# Designing a helical minibinder against Hcp

Hcp is the protein that forms the tube of the bacterial type VI secretion system. The site is a surface of strands and adjoining loops, met by helices 1 and 3 of a 90-residue binder.

Target sequence: MAFKVEWGTEQIVYQTDAYGGSDADISGTTGVDSDVVDLATNGYHGAMVMIKATFPASPTDDLNFSTKYSNSSTFDGDEEEQQPAGQIEKKDGGERIYTYFVGLCKYFKVHLEASGSTDSIDVEVRVTPYRLTTS

Starting binder: SESPRERLEKLLEEIFSELIRMIEAYRNDKPYEPPLERFLQLWEKLSREFKLKDIPVPERKPGESARDIAREIFNNLIPAFIEVVRQLNQ

This is the structural model for those sequences.
């Protein structure tokens, strides 16, 4: 087989205390950005992103996410788009898991915010990069 | 005299090559539209000739830029493409 998808090492880019990290719970509509994912240094062509969200009992707010990309590590006006983006629907005292793919950039990060200001949502974002190879 | 499996594998290799060229061109501020157009032609051929299940075919919409289409490819087509590669590797 003269082609394959090679998976790299998974990276945690946001992690709140319920997931074993020290990042702040997601609350309010201002939001936060994850750590930056560098796809360029090790020759990755894209990544799979997995968002886990744990909602409180009787939740009011959903989790909203978007994706920012750049070919500059500082995101200094090179390129910023908010797609892929979506809403992870709340679940009464429960967990949701969402997965999506990102490519065509050197760097990206995930933006996370709540749909309102009532709830604190626990979140973990994991990124697994991939490489496309031909022999 | 080429088998259907061999034709599929050659087509997928060409698709991989154009995806890699597109990424490298985009990252280095080089023209990425030529590999994008070649990819779209190859992808249409893949979808038509091999009837792969639920493979979307990107269409250029009025006002849609080459960048928008390239972004759609990496965001929406890659999972389907990875599944095809997985099936071939069995």
């Amino acid at each position: 087989m003269a082609f394959k998808v090679e998976w790299g090492t998974e990276q945690i880019v946001y992690q709140t205390d319920a997931y074993g990290g020290s990042d702040a719970d997601i609350s309010g509509t201002t939001g936060v950005d994850s750590d930056v994912v560098d796809l360029a240094t090790n020759g990755y062509h894209g990544a799979m992103v997995m968002i886990k969200a744990t909602f409180p009992a009787s939740p009011t707010d959903d989790l909203n996410f978007s994706t920012k990309y750049s070919n500059s590590s500082t995101f200094d006006g090179d390129e910023e788009e908010q797609q892929p983006a979506g809403q992870i629907e709340k679940k009464d005292g429960g967990e949701r898991i969402y997965t999506y793919f990102v490519g065509l950039c050197k760097y990206f990060k995930v933006h996370l915010e709540a749909s309102g200001s009532t709830d604190s949502i626990d979140v973990e974002v994991r990124v697994t990069p991939y490489r496309l190879t031909t022999s | 005299s080429e088998s259907p499996r061999e034709r599929l594998e050659k087509l997928l290799e060409e698709i991989f090559s154009e995806l890699i060229r597109m990424i490298e061109a985009y990252r280095n501020d080089k023209p990425y539209e030529p590999p994008l157009e070649r990819f779209l032609q190859l992808w249409e051929k893949l979808s038509r000739e091999f009837k792969l299940k639920d493979i979307p075919v990107p269409e250029r919409k009025p006002g849609e830029s080459a960048r928008d289409i390239a972004r759609e490819i990496f965001n929406n087509l890659i999972p389907a493409f990875i599944e095809v590669v997985r099936q071939l590797n069995q």

All structures and outcomes here are computed, and none has been tested experimentally. Each variant is compared with the baseline, the best design so far. Substitutions are always in the binder.

## 1. Positions 22 and 23

M to L at position 22 and I to V at position 23 are predicted to be tolerated, leaving the baseline unchanged. On helix 1, L22 moves against target L104, while the smaller V23 still reaches target H45.

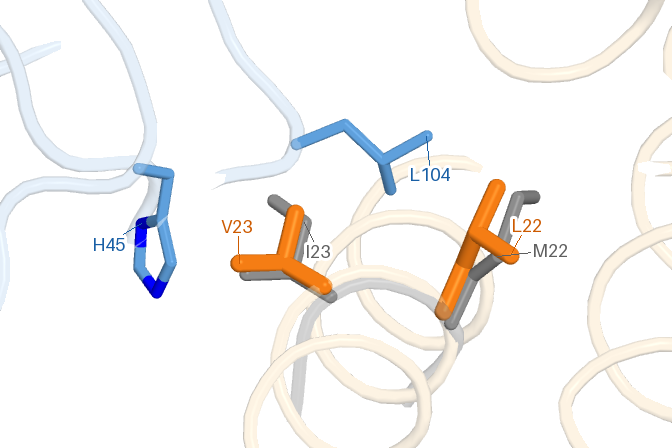
Substitutions at 22 and 23 beside target H45 and L104, with old side chains gray, new ones orange and target residues blue. In every panel, a dashed line is a polar contact in that particular model; only those that persist from model to model count as bonds in the text.

## 2. Positions 27, 70, 74 and 85

R to L at position 27, A to L at 70, F to L at 74 and V to R at 85 are strongly disfavored by the calculation. L27 cannot make arginine's hydrogen bonds to the backbone of target Y44 and C105, and charged R85 gives up hydrophobic contact with target F3. Either loss could outweigh L70's added packing on target L104.

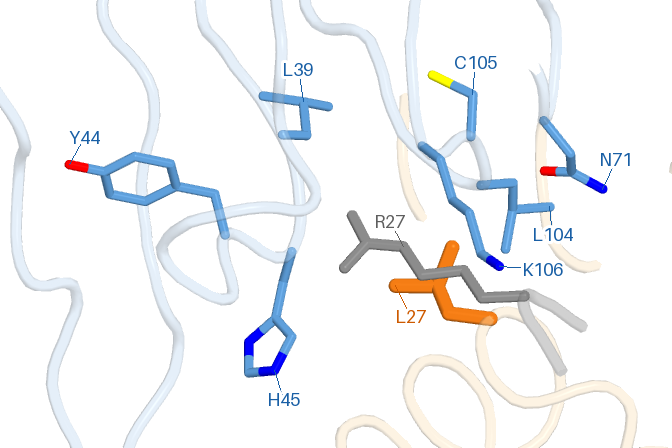
R to L at 27, near target Y44, C105 and K106.

## 3. Positions 19 and 74

L to H at position 19 with F to L at 74 is predicted to weaken binding. The more polar H19 only grazes target L132, which leucine covered. L74 keeps phenylalanine's partners, but binder R71 loses its hydrogen bond to target G103.

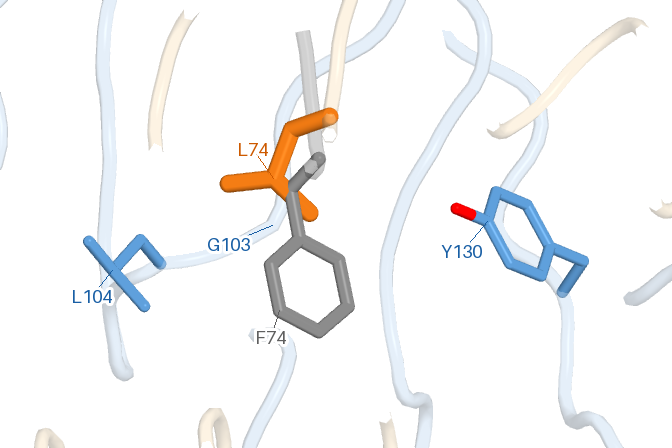
F to L at 74, with target G103, L104 and Y130.

## 4. Positions 13, 27, 67 and 89

E to V at position 13, R to N at 27, R to A at 67 and N to Q at 89 are expected to hurt considerably. The shorter N27 holds target C105 but no longer reaches Y44 or K106, and A67 forfeits a salt bridge to target E81. New contacts from V13 and Q89 apparently cannot compensate.

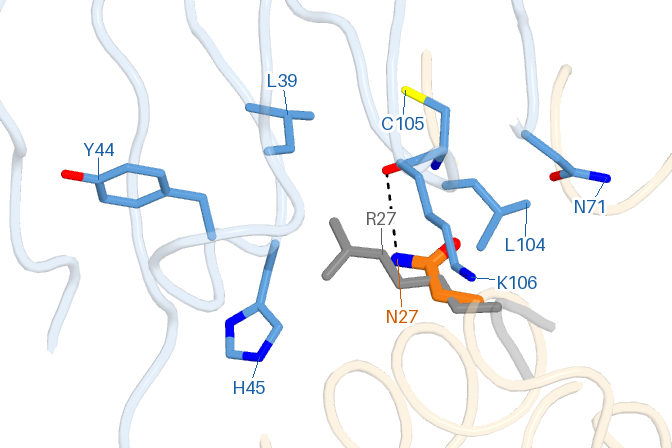
R to N at 27, near target Y44, C105 and K106.

## 5. Positions 12 and 26

With L to R at position 12 and Y to F at 26, the variant is predicted to bind much worse. F26 retains tyrosine's contacts with target N71 and L104. R12 leaves the ring of target F3, making lost hydrophobic packing a plausible, though unisolated, cause.

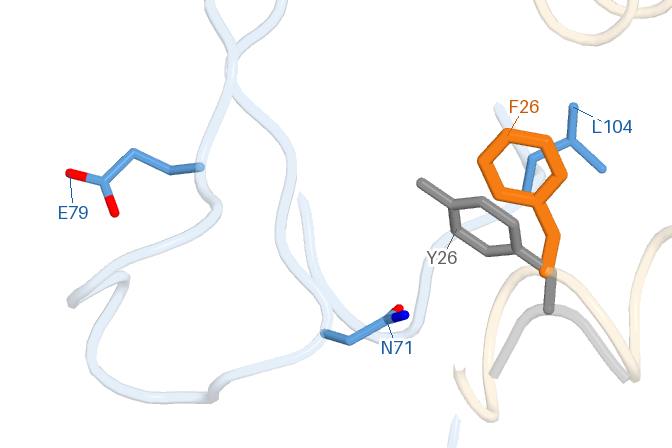
Y to F at 26, with target N71, E79 and L104.

## 6. Positions 16 and 27

F to E at position 16 and R to D at 27 are predicted to be very damaging. No reliable binding arrangement emerges, so the new contacts are unknown. A carboxylate probably suits poorly the space F16 fills between target F3 and L132.

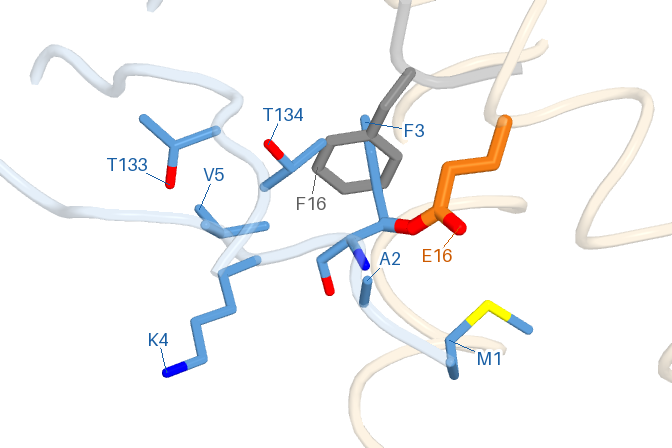
F to E at 16, near target F3, K4 and T134.

## 7. Positions 17 and 78

S to E at position 17 with I to M at 78 is favored by the calculation and becomes the baseline. E17, like serine, only brushes target T134. On helix 3, M78 settles against target Y130, which isoleucine scarcely reached, so its longer, flexible side chain is the likelier contributor.

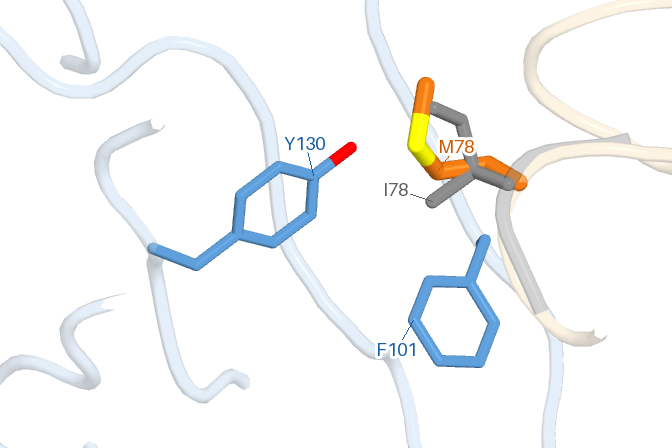
I to M at 78, with target F101 and Y130.

## 8. Positions 23 and 27

I to V at position 23 and R to W at 27 are predicted to strengthen binding, and both carry forward. W27 keeps the hydrogen bond to target C105 and, although the one to Y44 goes, spreads its broad ring across target L39, A40, G43, Y44, C105 and K106. Since V23 appeared in neutral variant 1, tryptophan probably supplies the gain.

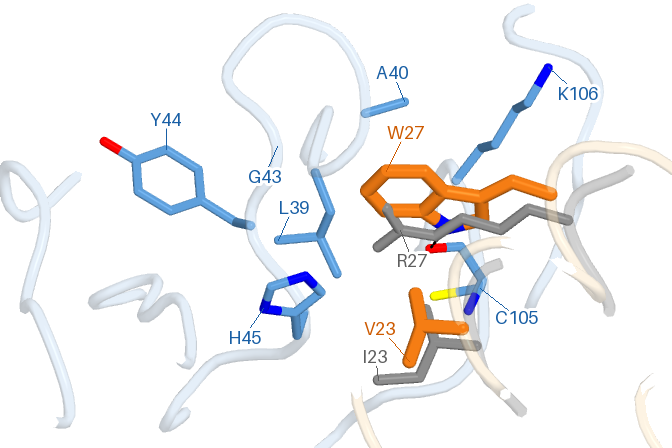
R to W at 27 and I to V at 23, with target L39, Y44, H45 and C105.

## 9. Positions 9, 16, 19 and 23

The calculation disfavors E to K at position 9, F to T at 16, L to F at 19 and V to T at 23. Small, polar T16 loses target F3, K4 and V5, and K9 disengages. F19 adds contact with target H45, evidently without making up the difference.

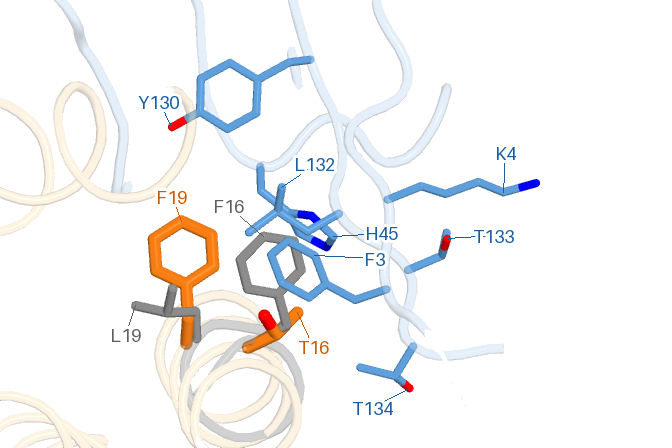
F to T at 16 and L to F at 19, near target F3, H45 and L132.

## 10. Positions 13 and 54

E to K at position 13 and D to G at 54 leave predicted binding about the same and are not retained. K13 loses target F3 but still meets A2 and T134, suggesting that charge matters little here. Position 54 lies in a loop without lasting target contact.

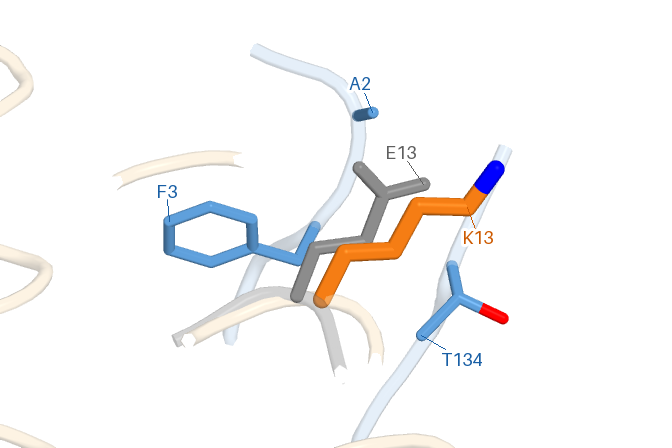
E to K at 13, with target A2, F3 and T134.

## 11. Positions 5 and 79

R to L at position 5 with P to E at 79 is predicted to weaken binding sharply. Position 5 has little contact either way. E79 still meets target F101, but a charge may suit that aromatic face less than proline's nonpolar ring does.

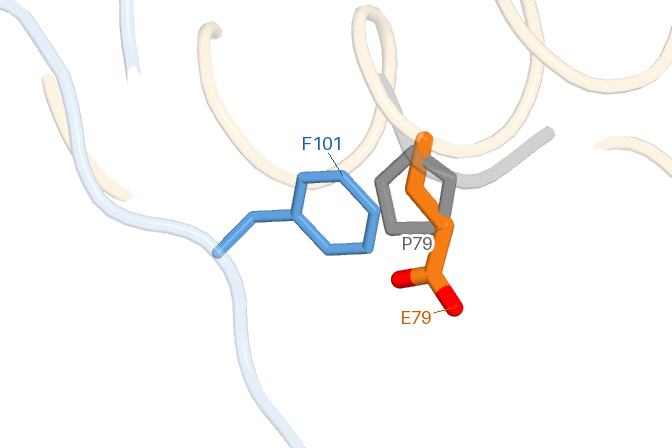
P to E at 79, beside target F101.

## 12. Positions 20 and 70

I to L at position 20 and A to V at 70 are expected to hurt substantially. L20 keeps target L132 but loses H45 and T133, suggesting that isoleucine's branching fits better. V70 gains contact with target L104, though extra bulk there might also disturb the fit.

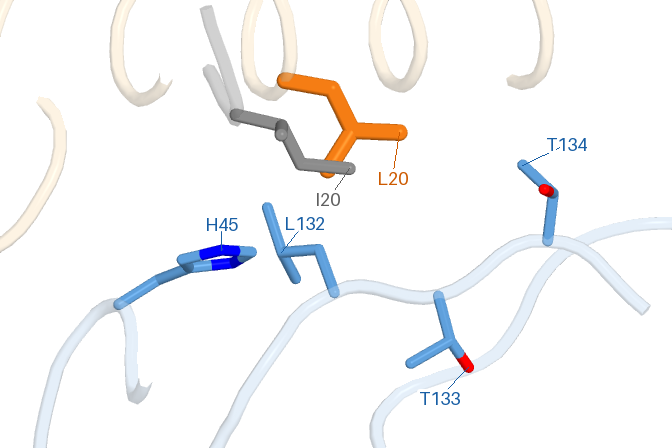
I to L at 20, near target H45, L132 and T133.

## 13. Positions 27 and 67

The calculation strongly disfavors W to Y at position 27 with R to M at 67. Y27 adds backbone hydrogen bonds to target L39 and Y44 but packs less broadly than tryptophan, which may matter more. M67 rests on target L104, and its share of the effect is unresolved.

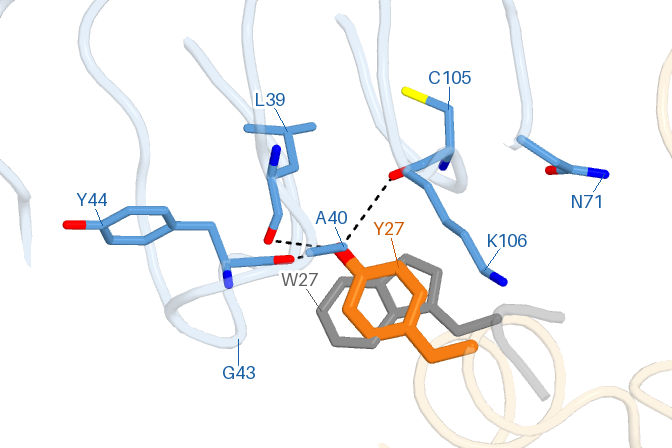
W to Y at 27, near target L39, Y44 and C105.

## 14. Positions 9, 75, 88 and 89

E to A at position 9, N to A at 75, L to F at 88 and N to M at 89 are predicted to be advantageous and form the new baseline. Both 88 and 89 shift from target M1 onto F3, plausibly enclosing its ring in nonpolar side chains. A9 largely withdraws, and A75 keeps target P84 while dropping a hydrogen bond to Y69.

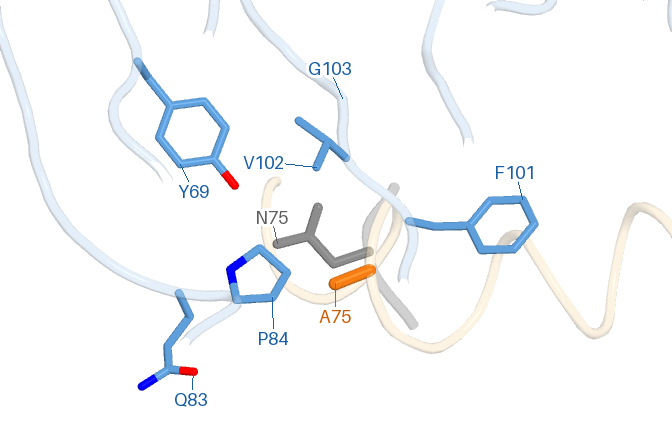
N to A at 75, near target Y69 and P84.

## 15. Positions 22, 26, 67 and 88

M to Y at position 22, Y to S at 26, R to K at 67 and F to L at 88 are predicted to be highly damaging. The modelled complex is too uncertain to assign contacts. The substitutions remove aromatic rings that lay against target L104 (Y26) and F3 (F88), and alter the salt-bridge partner of target E80.

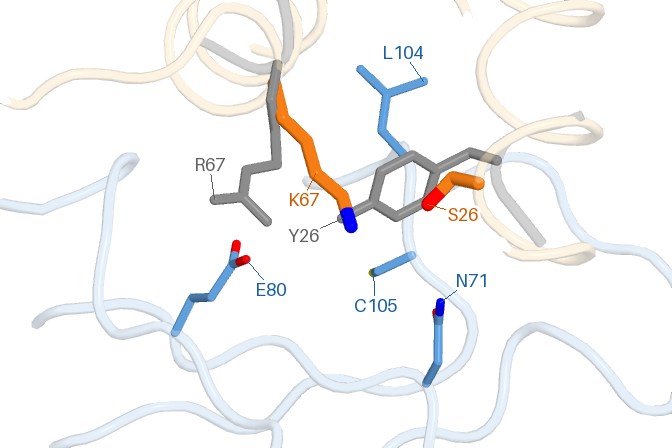
Y to S at 26 and R to K at 67, near target N71, E80 and L104.

## 16. Positions 17, 20, 24 and 26

E to T at position 17, I to L at 20, E to N at 24 and Y to L at 26 give a variant predicted to bind far worse, again without a dependable placement. Positions 17 and 24 were peripheral, so suspicion falls on L20, also present in variant 12, and on losing Y26's ring.

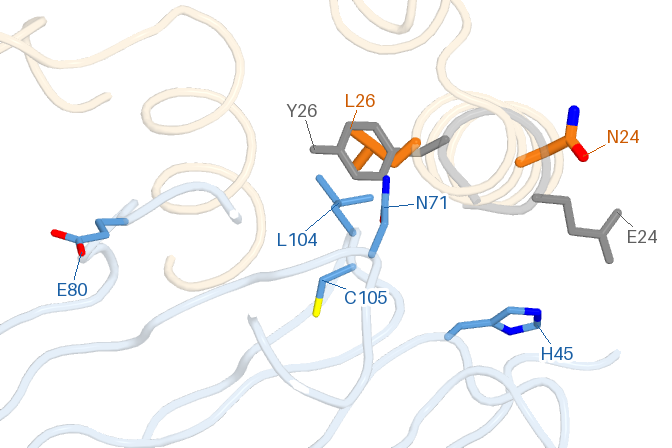
Y to L at 26 and E to N at 24, near target H45, N71 and L104.

## The resulting design

Variant 14 is the best overall, combining its substitutions with those of variants 7 and 8. It has a confidently modelled interface and is predicted to bind far better than the start.

Final binder: SESPRERLAKLLEEIFEELIRMVEAYWNDKPYEPPLERFLQLWEKLSREFKLKDIPVPERKPGESARDIAREIFANLMPAFIEVVRQFMQ

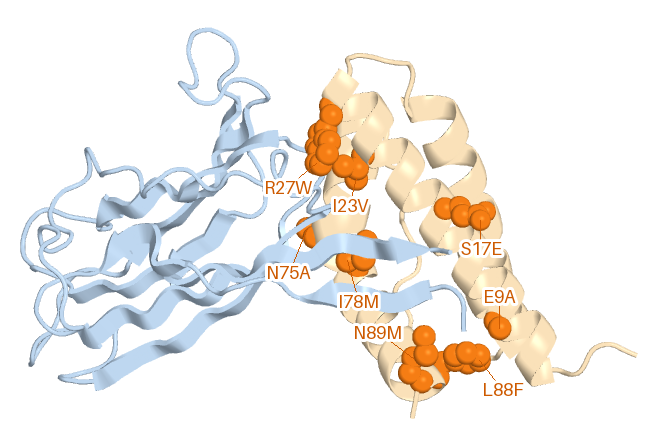
The final complex, with target pale blue, binder pale orange and substituted side chains as orange spheres.

## What the target wants

The predictions favor a largely hydrophobic interface, though grouped substitutions leave individual contributions uncertain. On binder helix 1, they favor L12 and F16 against target F3, L19 and I20 against target L132, and an aromatic Y26 beside target L104. Position 27 does best as tryptophan, which combines broad packing with a hydrogen bond to target C105.

On helix 3, they favor F74 on target L104, M78 on target Y130, P79 on target F101, and nonpolar V85, F88 and M89 around target F3. R67 and R71 supply salt bridges to target E80.

Disfavored variants suggest avoiding charged or polar side chains at 12, 16, 19, 79 and 85, leucine at 20 or 74, extra bulk at 70, and replacement of Y26, W27 or R67.